The starting design was an 84-residue helical minibinder directed at a YqcC family protein from Methylobacter.

Target sequence: MVCDKRQRIAELLFDVEVQLRRLNYWQVTVPSIEALSSGLPFSCDTLTFPQWLQFIFLPKMHNLIECSAPLPTACAITPYAKEYFKRTDAGVQTLLAHLNEIDTLLTDL

Starting design: SRLSPEQRLIYLQGLLPIMGPKAPPEELERIFREILEVAREISPKQLRRAERNVRIFREVARKAKSPEEFARLYLEKGREEANQ

Nothing was measured at the bench: all structures and all effects on binding are a model's predictions.

Binder helix 1 supplied much of the interface. Its I10 lay against target L36, S37 and I56, its Y11 and L15 against target K60, and its P17 against target F42 and W52. Binder I18 sat among target W52, F57, P72, C75 and I77. From helix 3, R52 and N53 met the target loop at G39 and L40, while helix 4 rested on target P41, C44, P79 and Y80. This design was the first reference, meaning the best design so far, on which each step was built and against which it was judged.

## Step 1: R49Q, A82N

With R49Q in helix 3 and A82N in helix 4, the design came out behind in the prediction. Binder R49 had only grazed target S37 and S38, and binder A82 had been just within reach of target L40 and D45. The variant could not be placed reliably, and such light contacts did not explain the loss. Neither mutation was kept.

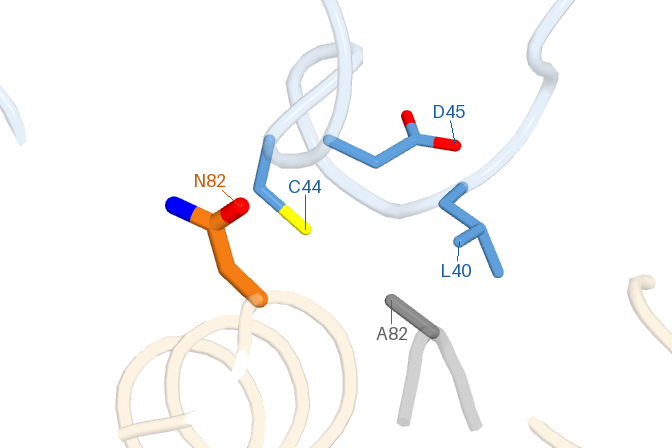
A82N near target L40, C44 and D45, with the variant laid onto the earlier pose, the old side chain gray, the new one orange and target residues blue. In every panel, a dashed line is a polar contact in that particular model; the text counts only contacts that most of the models share.

## Step 2: I10W

Computed binding went down with I10W in helix 1. The isoleucine had fitted against target L36, S37 and I56. Tryptophan kept L36 and I56 but lost S37, and the backbone hydrogen bond between binder I18 and target C75 also disappeared. The large ring may have nudged the helix out of position. The reference kept I10.

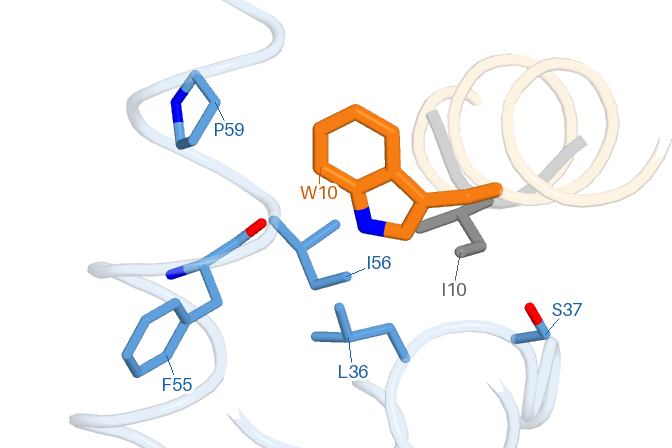
I10W beside target L36, S37, F55, I56 and P59.

## Step 3: L15E

The helix 1 mutation L15E was predicted to bind better. Leucine had simply leaned on target K60, whereas glutamate held that contact and added a salt bridge. A lysine offers both a hydrocarbon stem and a charged tip, and engaging both probably accounted for the gain. Binder I18 also reached target K60 and binder Y74 reached target F42, although I18 lost its backbone bond to target C75 and binder E68 left target P79. The variant became the reference.

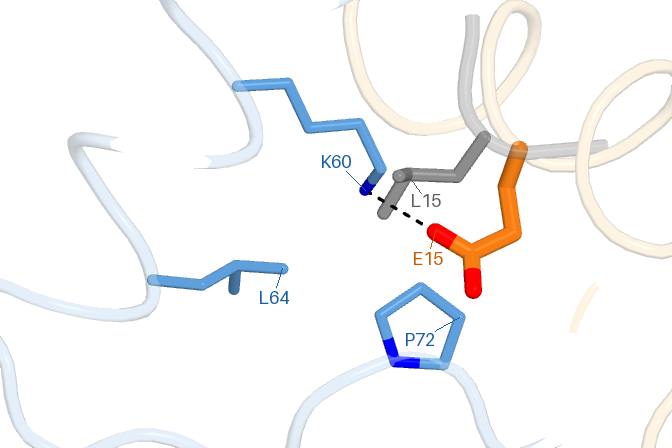
L15E with target K60, L64 and P72.

## Step 4: Y11F, Q13I, P21L

Y11F and Q13I in helix 1, with P21L in the following loop, made the design more likely to bind, by the model. Like the tyrosine, F11 lay on target P59, K60 and N63, and its backbone now formed a hydrogen bond with K60. Binder I13 gave up the glutamine's contact with target G39, and position 21 had no steady partner before or after.

Elsewhere, binder K22 met target A74, binder Q46 hydrogen-bonded to target S37, and binder R49 to the backbone of target E34, while binder I10 lost a contact with target I33. This suggested a small resettling of the binder, which could not be credited to any one mutation. All three were carried forward.

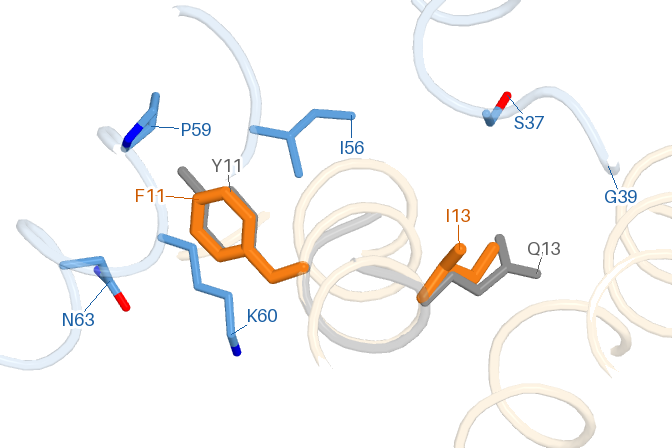
Y11F and Q13I with target S37, G39, I56, P59, K60 and N63.

## Step 5: P17I, N53D

Pairing P17I in helix 1 with N53D in helix 3 sent computed binding down sharply. Binder P17 had nestled against target F42 and Y80, its backbone hydrogen-bonded to Y80. Binder N53 had touched target G39 and shared a backbone hydrogen bond with it. No dependable pose emerged for the variant. A branched side chain may have fitted the aromatic rings less well than proline, but the aspartate could also have contributed. Both were discarded.

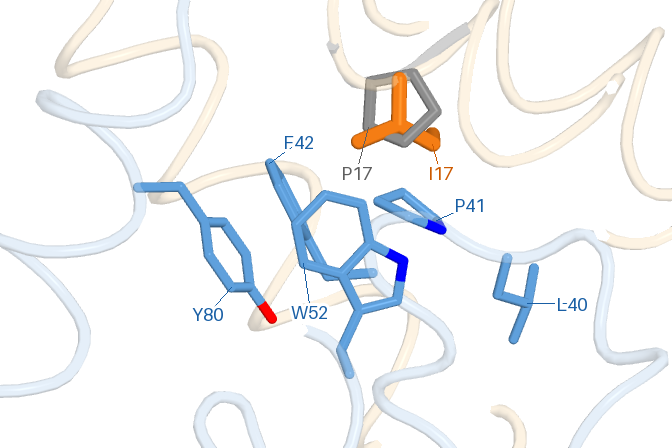
P17I among target L40, P41, F42, W52 and Y80.

## Step 6: E15A

The E15A variant was expected to be a far weaker binder. Alanine hardly reached target K60 and could not form the salt bridge. Nearby, binder I18 lost its contacts with target W52 and K60 and its backbone bond to target A76. With leucine and alanine both behind glutamate, position 15 appeared to need reach and negative charge, perhaps also to keep I18 seated. E15 stayed.

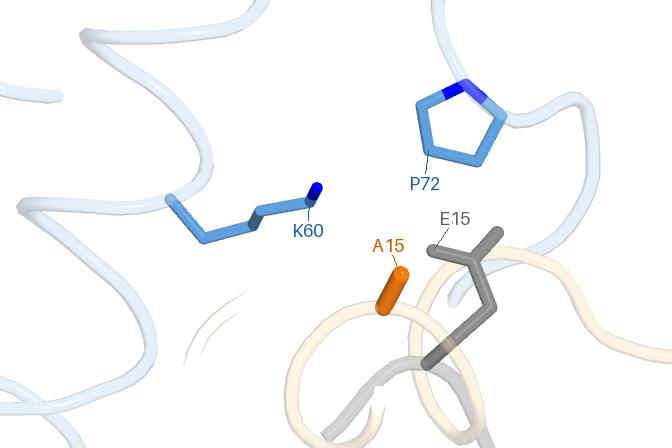
E15A near target K60 and P72.

## Step 7: G14W, P17Y

G14W and P17Y, both in helix 1, came out far behind in the prediction. Binder G14 had only brushed target W52 and I56, whereas tryptophan spread across target W52, F57, K60, M61, L64 and P72. Binder Y17 touched target P41 and F42 but lost the proline's contact and hydrogen bond with target Y80.

Binder F11 also came away from target P59 and N63 and lost its bond to K60, although binder R49 gained a salt bridge with target D45. The added bulk may have levered helix 1 out of its seat despite the new contacts. The reference was unchanged.

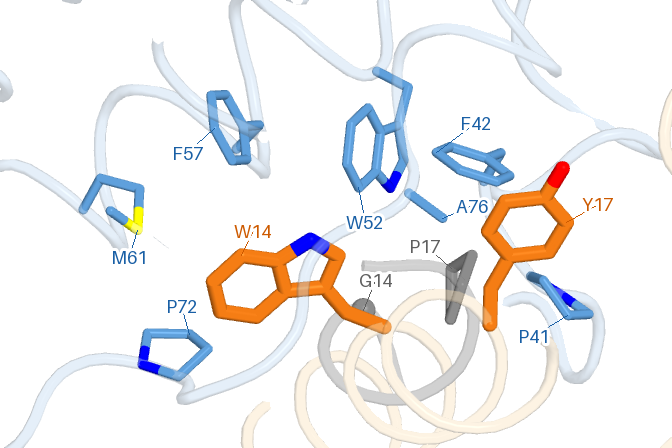
G14W and P17Y with target P41, F42, W52, F57, M61 and P72.

## Step 8: N53E

N53E in helix 3 left computed binding about where it was. Glutamate kept both the contact and the backbone-to-backbone hydrogen bond with target G39, a bond that needs no particular side chain. New hydrogen bonds from binder R52 to the backbone of target S38 and G39 brought no evident benefit. The reference retained N53.

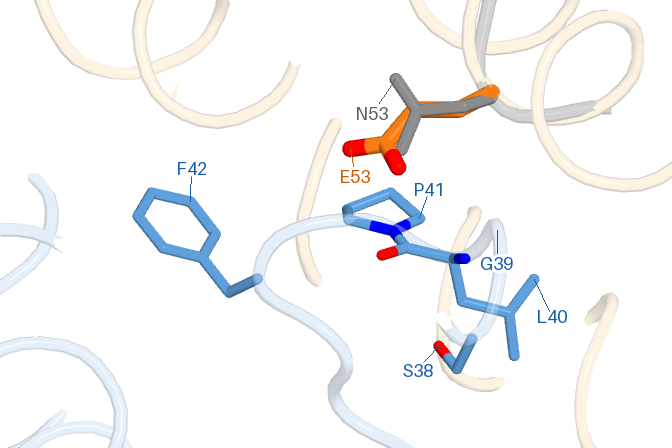
N53E beside the target stretch from S38 to F42.

## Step 9: M19Y, L75I

The design carrying M19Y in helix 1 and L75I in helix 4 came out ahead in the prediction. Methionine had touched only target A74, while tyrosine lay along target P72, T73 and A74 and hydrogen-bonded to the backbone of T73. A flat ring with a hydroxyl plausibly suits a loop with exposed backbone. At binder position 75, isoleucine kept target E83 and exchanged target F42 for Y80. Either mutation could have produced the gain, and both entered the reference.

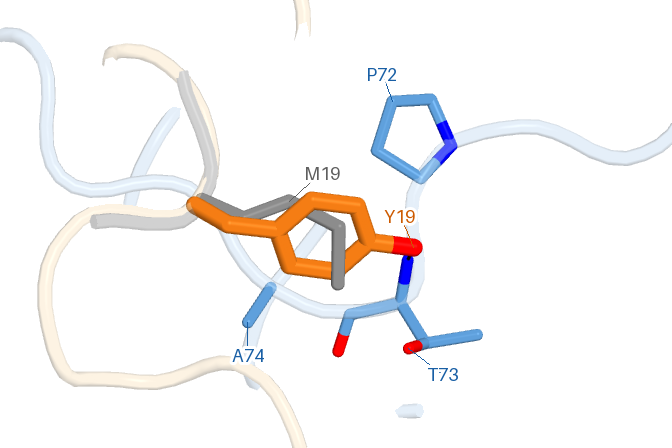
M19Y with target P72, T73 and A74.

## Step 10: K45M

The prediction was essentially level after K45M in helix 3. The lysine had formed a salt bridge with target E34, and methionine found no lasting partner. That bridge seemed dispensable, possibly because binder R49 also paired with E34 in the reference. The mutation was not adopted.

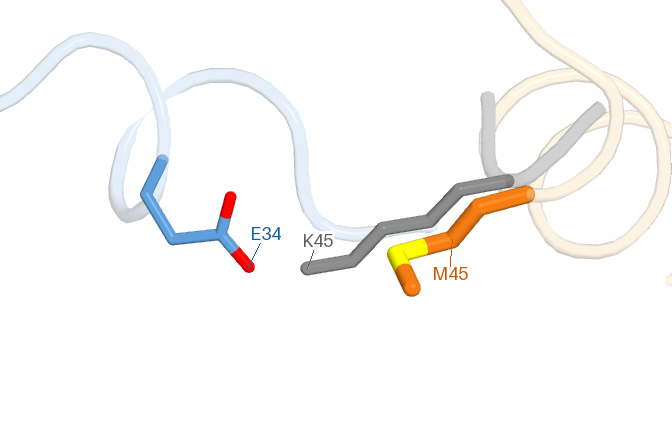
K45M and target E34.

## Step 11: F11A, P17G, E81N

Together, F11A and P17G in helix 1 and E81N in helix 4 were predicted to bind worse. Binder F11 had covered target P59, K60 and N63, but alanine only skimmed K60. Glycine at position 17 retained faint contacts in place of the proline's fit against target F42, W52 and Y80. Binder position 81 moved from target L40 to D45.

The salt bridges from binder E15 to target K60 and from binder K45 to target E34 also vanished. Trimming the helix 1 side chains probably loosened the interface, though the mutations were not separated. None was kept.

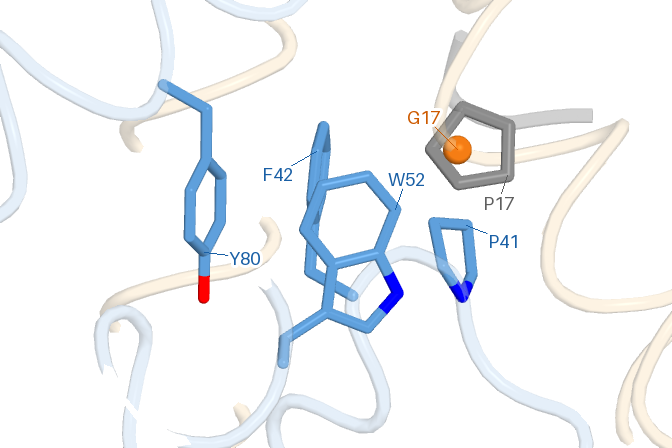
P17G with target P41, F42, W52 and Y80.

## Step 12: K22Y

K22Y, in the loop after helix 1, made the design far less likely to bind, by the model. Lysine had stretched across target A74, A76 and T107 and hydrogen-bonded to the backbone of target C75. Tyrosine touched A74, C75 and A76 but lost both T107 and the hydrogen bond. A flexible chain ending in an amine can reach a backbone carbonyl in ways a rigid ring may not, which could explain the drop. K22 remained.

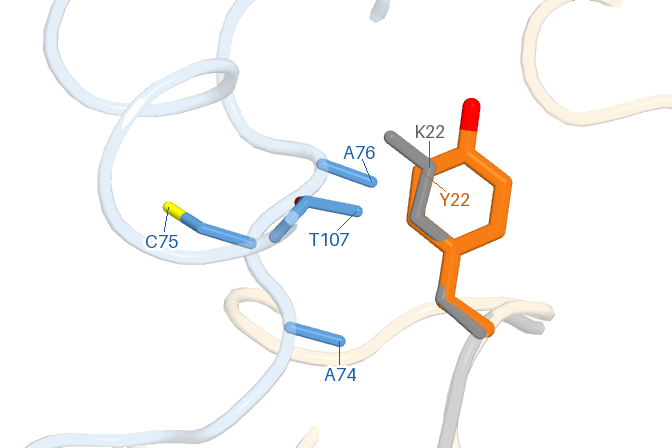
K22Y near target A74, C75, A76 and T107.

## Step 13: I10E, P17V

Computed binding fell steeply with I10E and P17V in helix 1. Binder I10 had occupied a largely hydrophobic patch of target I33, L36, S37 and I56, and binder P17 had met target F42, W52 and Y80. The variant's placement was too uncertain to read new contacts. Burying a charge in that patch would probably be costly, and replacing the proline may have added to the cost. The reference stood.

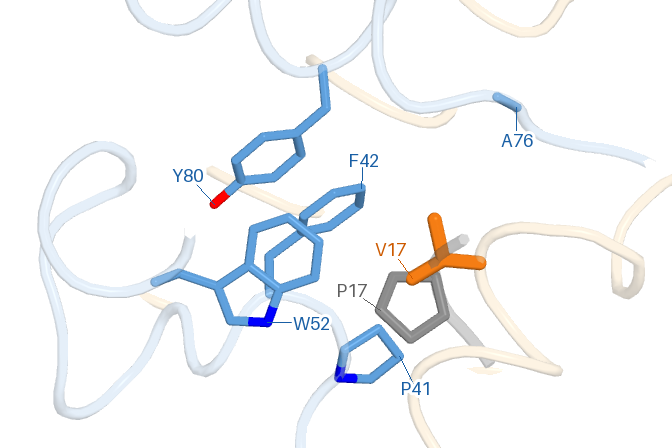
P17V among target P41, F42, W52, A76 and Y80.

## Step 14: F11Y

F11Y, which restored the starting residue, was predicted to bind about as well as the reference. Tyrosine kept target P59 and K60 and the backbone hydrogen bond to K60, while losing target N63. The hydroxyl seemed to matter little, suggesting that Y11F alone had not driven the gain in step 4. F11 was retained.

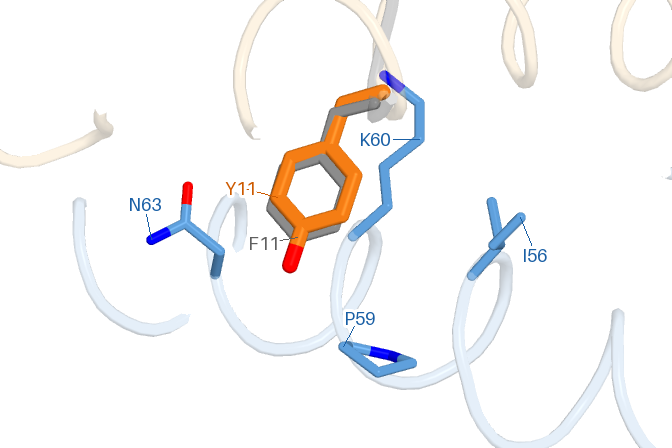
F11Y with target I56, P59, K60 and N63.

## Step 15: I18M, E81Q

A much weaker binder was expected from I18M in helix 1 combined with E81Q in helix 4. Methionine kept target F57, P72 and C75 and the backbone bond to target A76, but traded target K60 for I77. Binder Q81 touched target L40 as the glutamate had. Binder Y19, however, lost its contact and hydrogen bond with target T73, and binder E6 left target I33. The longer side chain at position 18 may have displaced its neighbour, but these modest changes did not fully explain so large a drop. Both mutations were dropped.

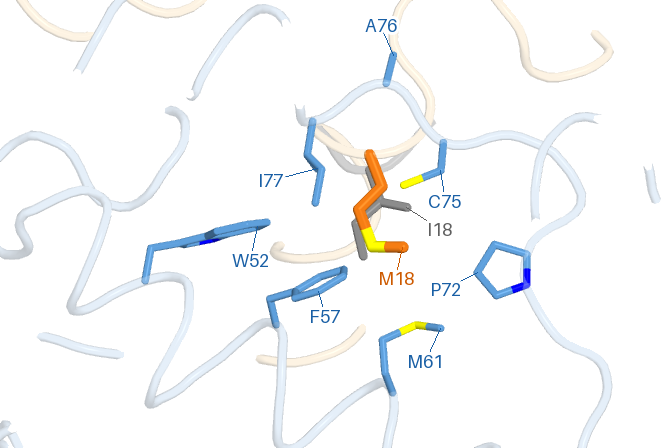
I18M among target W52, F57, P72, C75, A76 and I77.

## Step 16: Y19F, K45M, Q46I

Y19F in helix 1, with K45M and Q46I in helix 3, finished far behind in the prediction. Each removed a polar group in use: binder Y19 had bonded to the backbone of target T73, K45 to target E34, and Q46 to target S37. The model gave no trustworthy arrangement for the variant. Since K45M alone had been neutral, the likelier cause was the loss of one or both hydrogen bonds, or the combination of changes. The reference kept its residues.

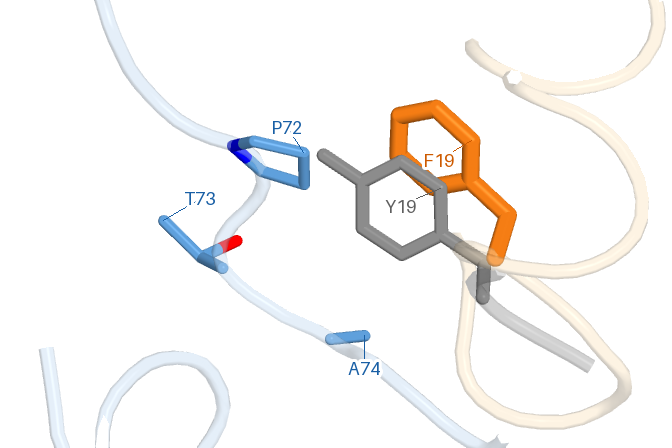
Y19F beside target P72, T73 and A74.

## Step 17: F11L, P17S, K22F

The variant with F11L and P17S in helix 1 and K22F in the loop was predicted to bind far worse. It replaced the ring over target P59, K60 and N63, the proline against target F42, W52 and Y80, and the lysine bonded to target C75. It could not be positioned with confidence, so its contacts were unknown. K22F resembled the unfavorable K22Y, but any of the three could have contributed. None was carried forward.

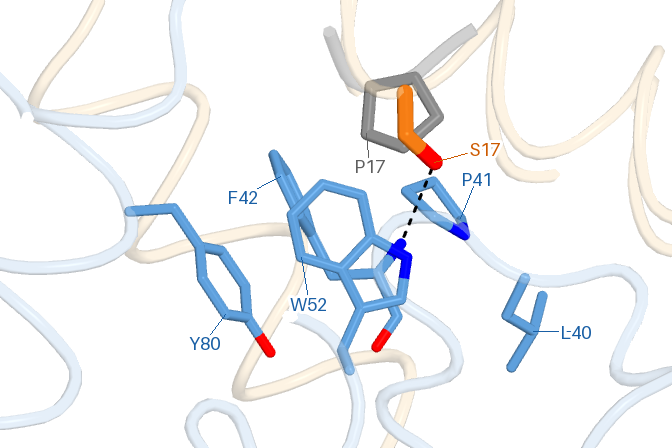
P17S with target L40, P41, F42, W52 and Y80.

## The final design

The best design overall was the reference from step 9, carrying Y11F, Q13I, L15E, M19Y, P21L and L75I. It was predicted to bind far better than the start, and its interface was modelled with confidence.

Final sequence: SRLSPEQRLIFLIGELPIYGLKAPPEELERIFREILEVAREISPKQLRRAERNVRIFREVARKAKSPEEFARLYIEKGREEANQ

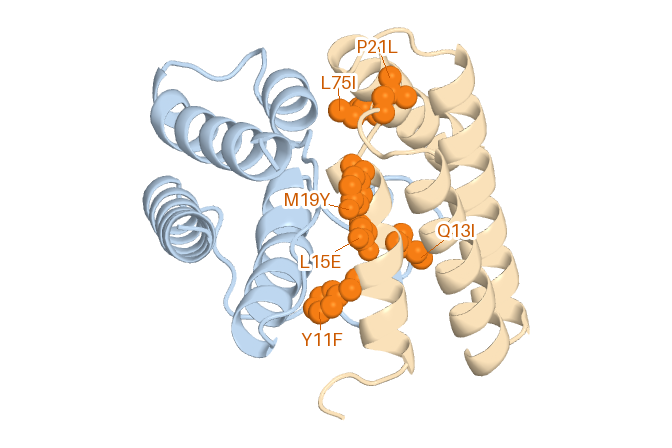
The whole final complex, with the target pale blue, the binder pale orange and side chains that differ from the start as orange spheres.

## What this target wants

The predictions favored an interface carried by binder helix 1 and the loop after it. Single mutations gave the clearest preferences: glutamate at position 15 to pair with target K60, lysine at 22 to reach the backbone of target C75, and isoleucine over tryptophan at 10 for the patch around target L36 and I56. Either phenylalanine or tyrosine served at binder position 11, over target P59 and K60.

Combined mutations pointed, less certainly, to glycine at binder position 14, isoleucine at 18 against target F57 and P72, and tyrosine at 19 along the target loop at T73. Every variant that removed binder P17 from the target's aromatic cluster fell behind in the prediction, though none changed it alone. Helices 3 and 4 supplied surrounding contacts, and binder positions 45 and 53 tolerated methionine and glutamate respectively.

The predictions argued against large rings at binder positions 10 and 22 and against shortening E15. They probably also disfavored bulk at 14 and 17, a charge at 10, and stripping the polar groups from 19 and 46. Overall, they favored compact side chains on the target's hydrophobic patches, bordered by polar groups that reached its K60 and exposed loop backbone.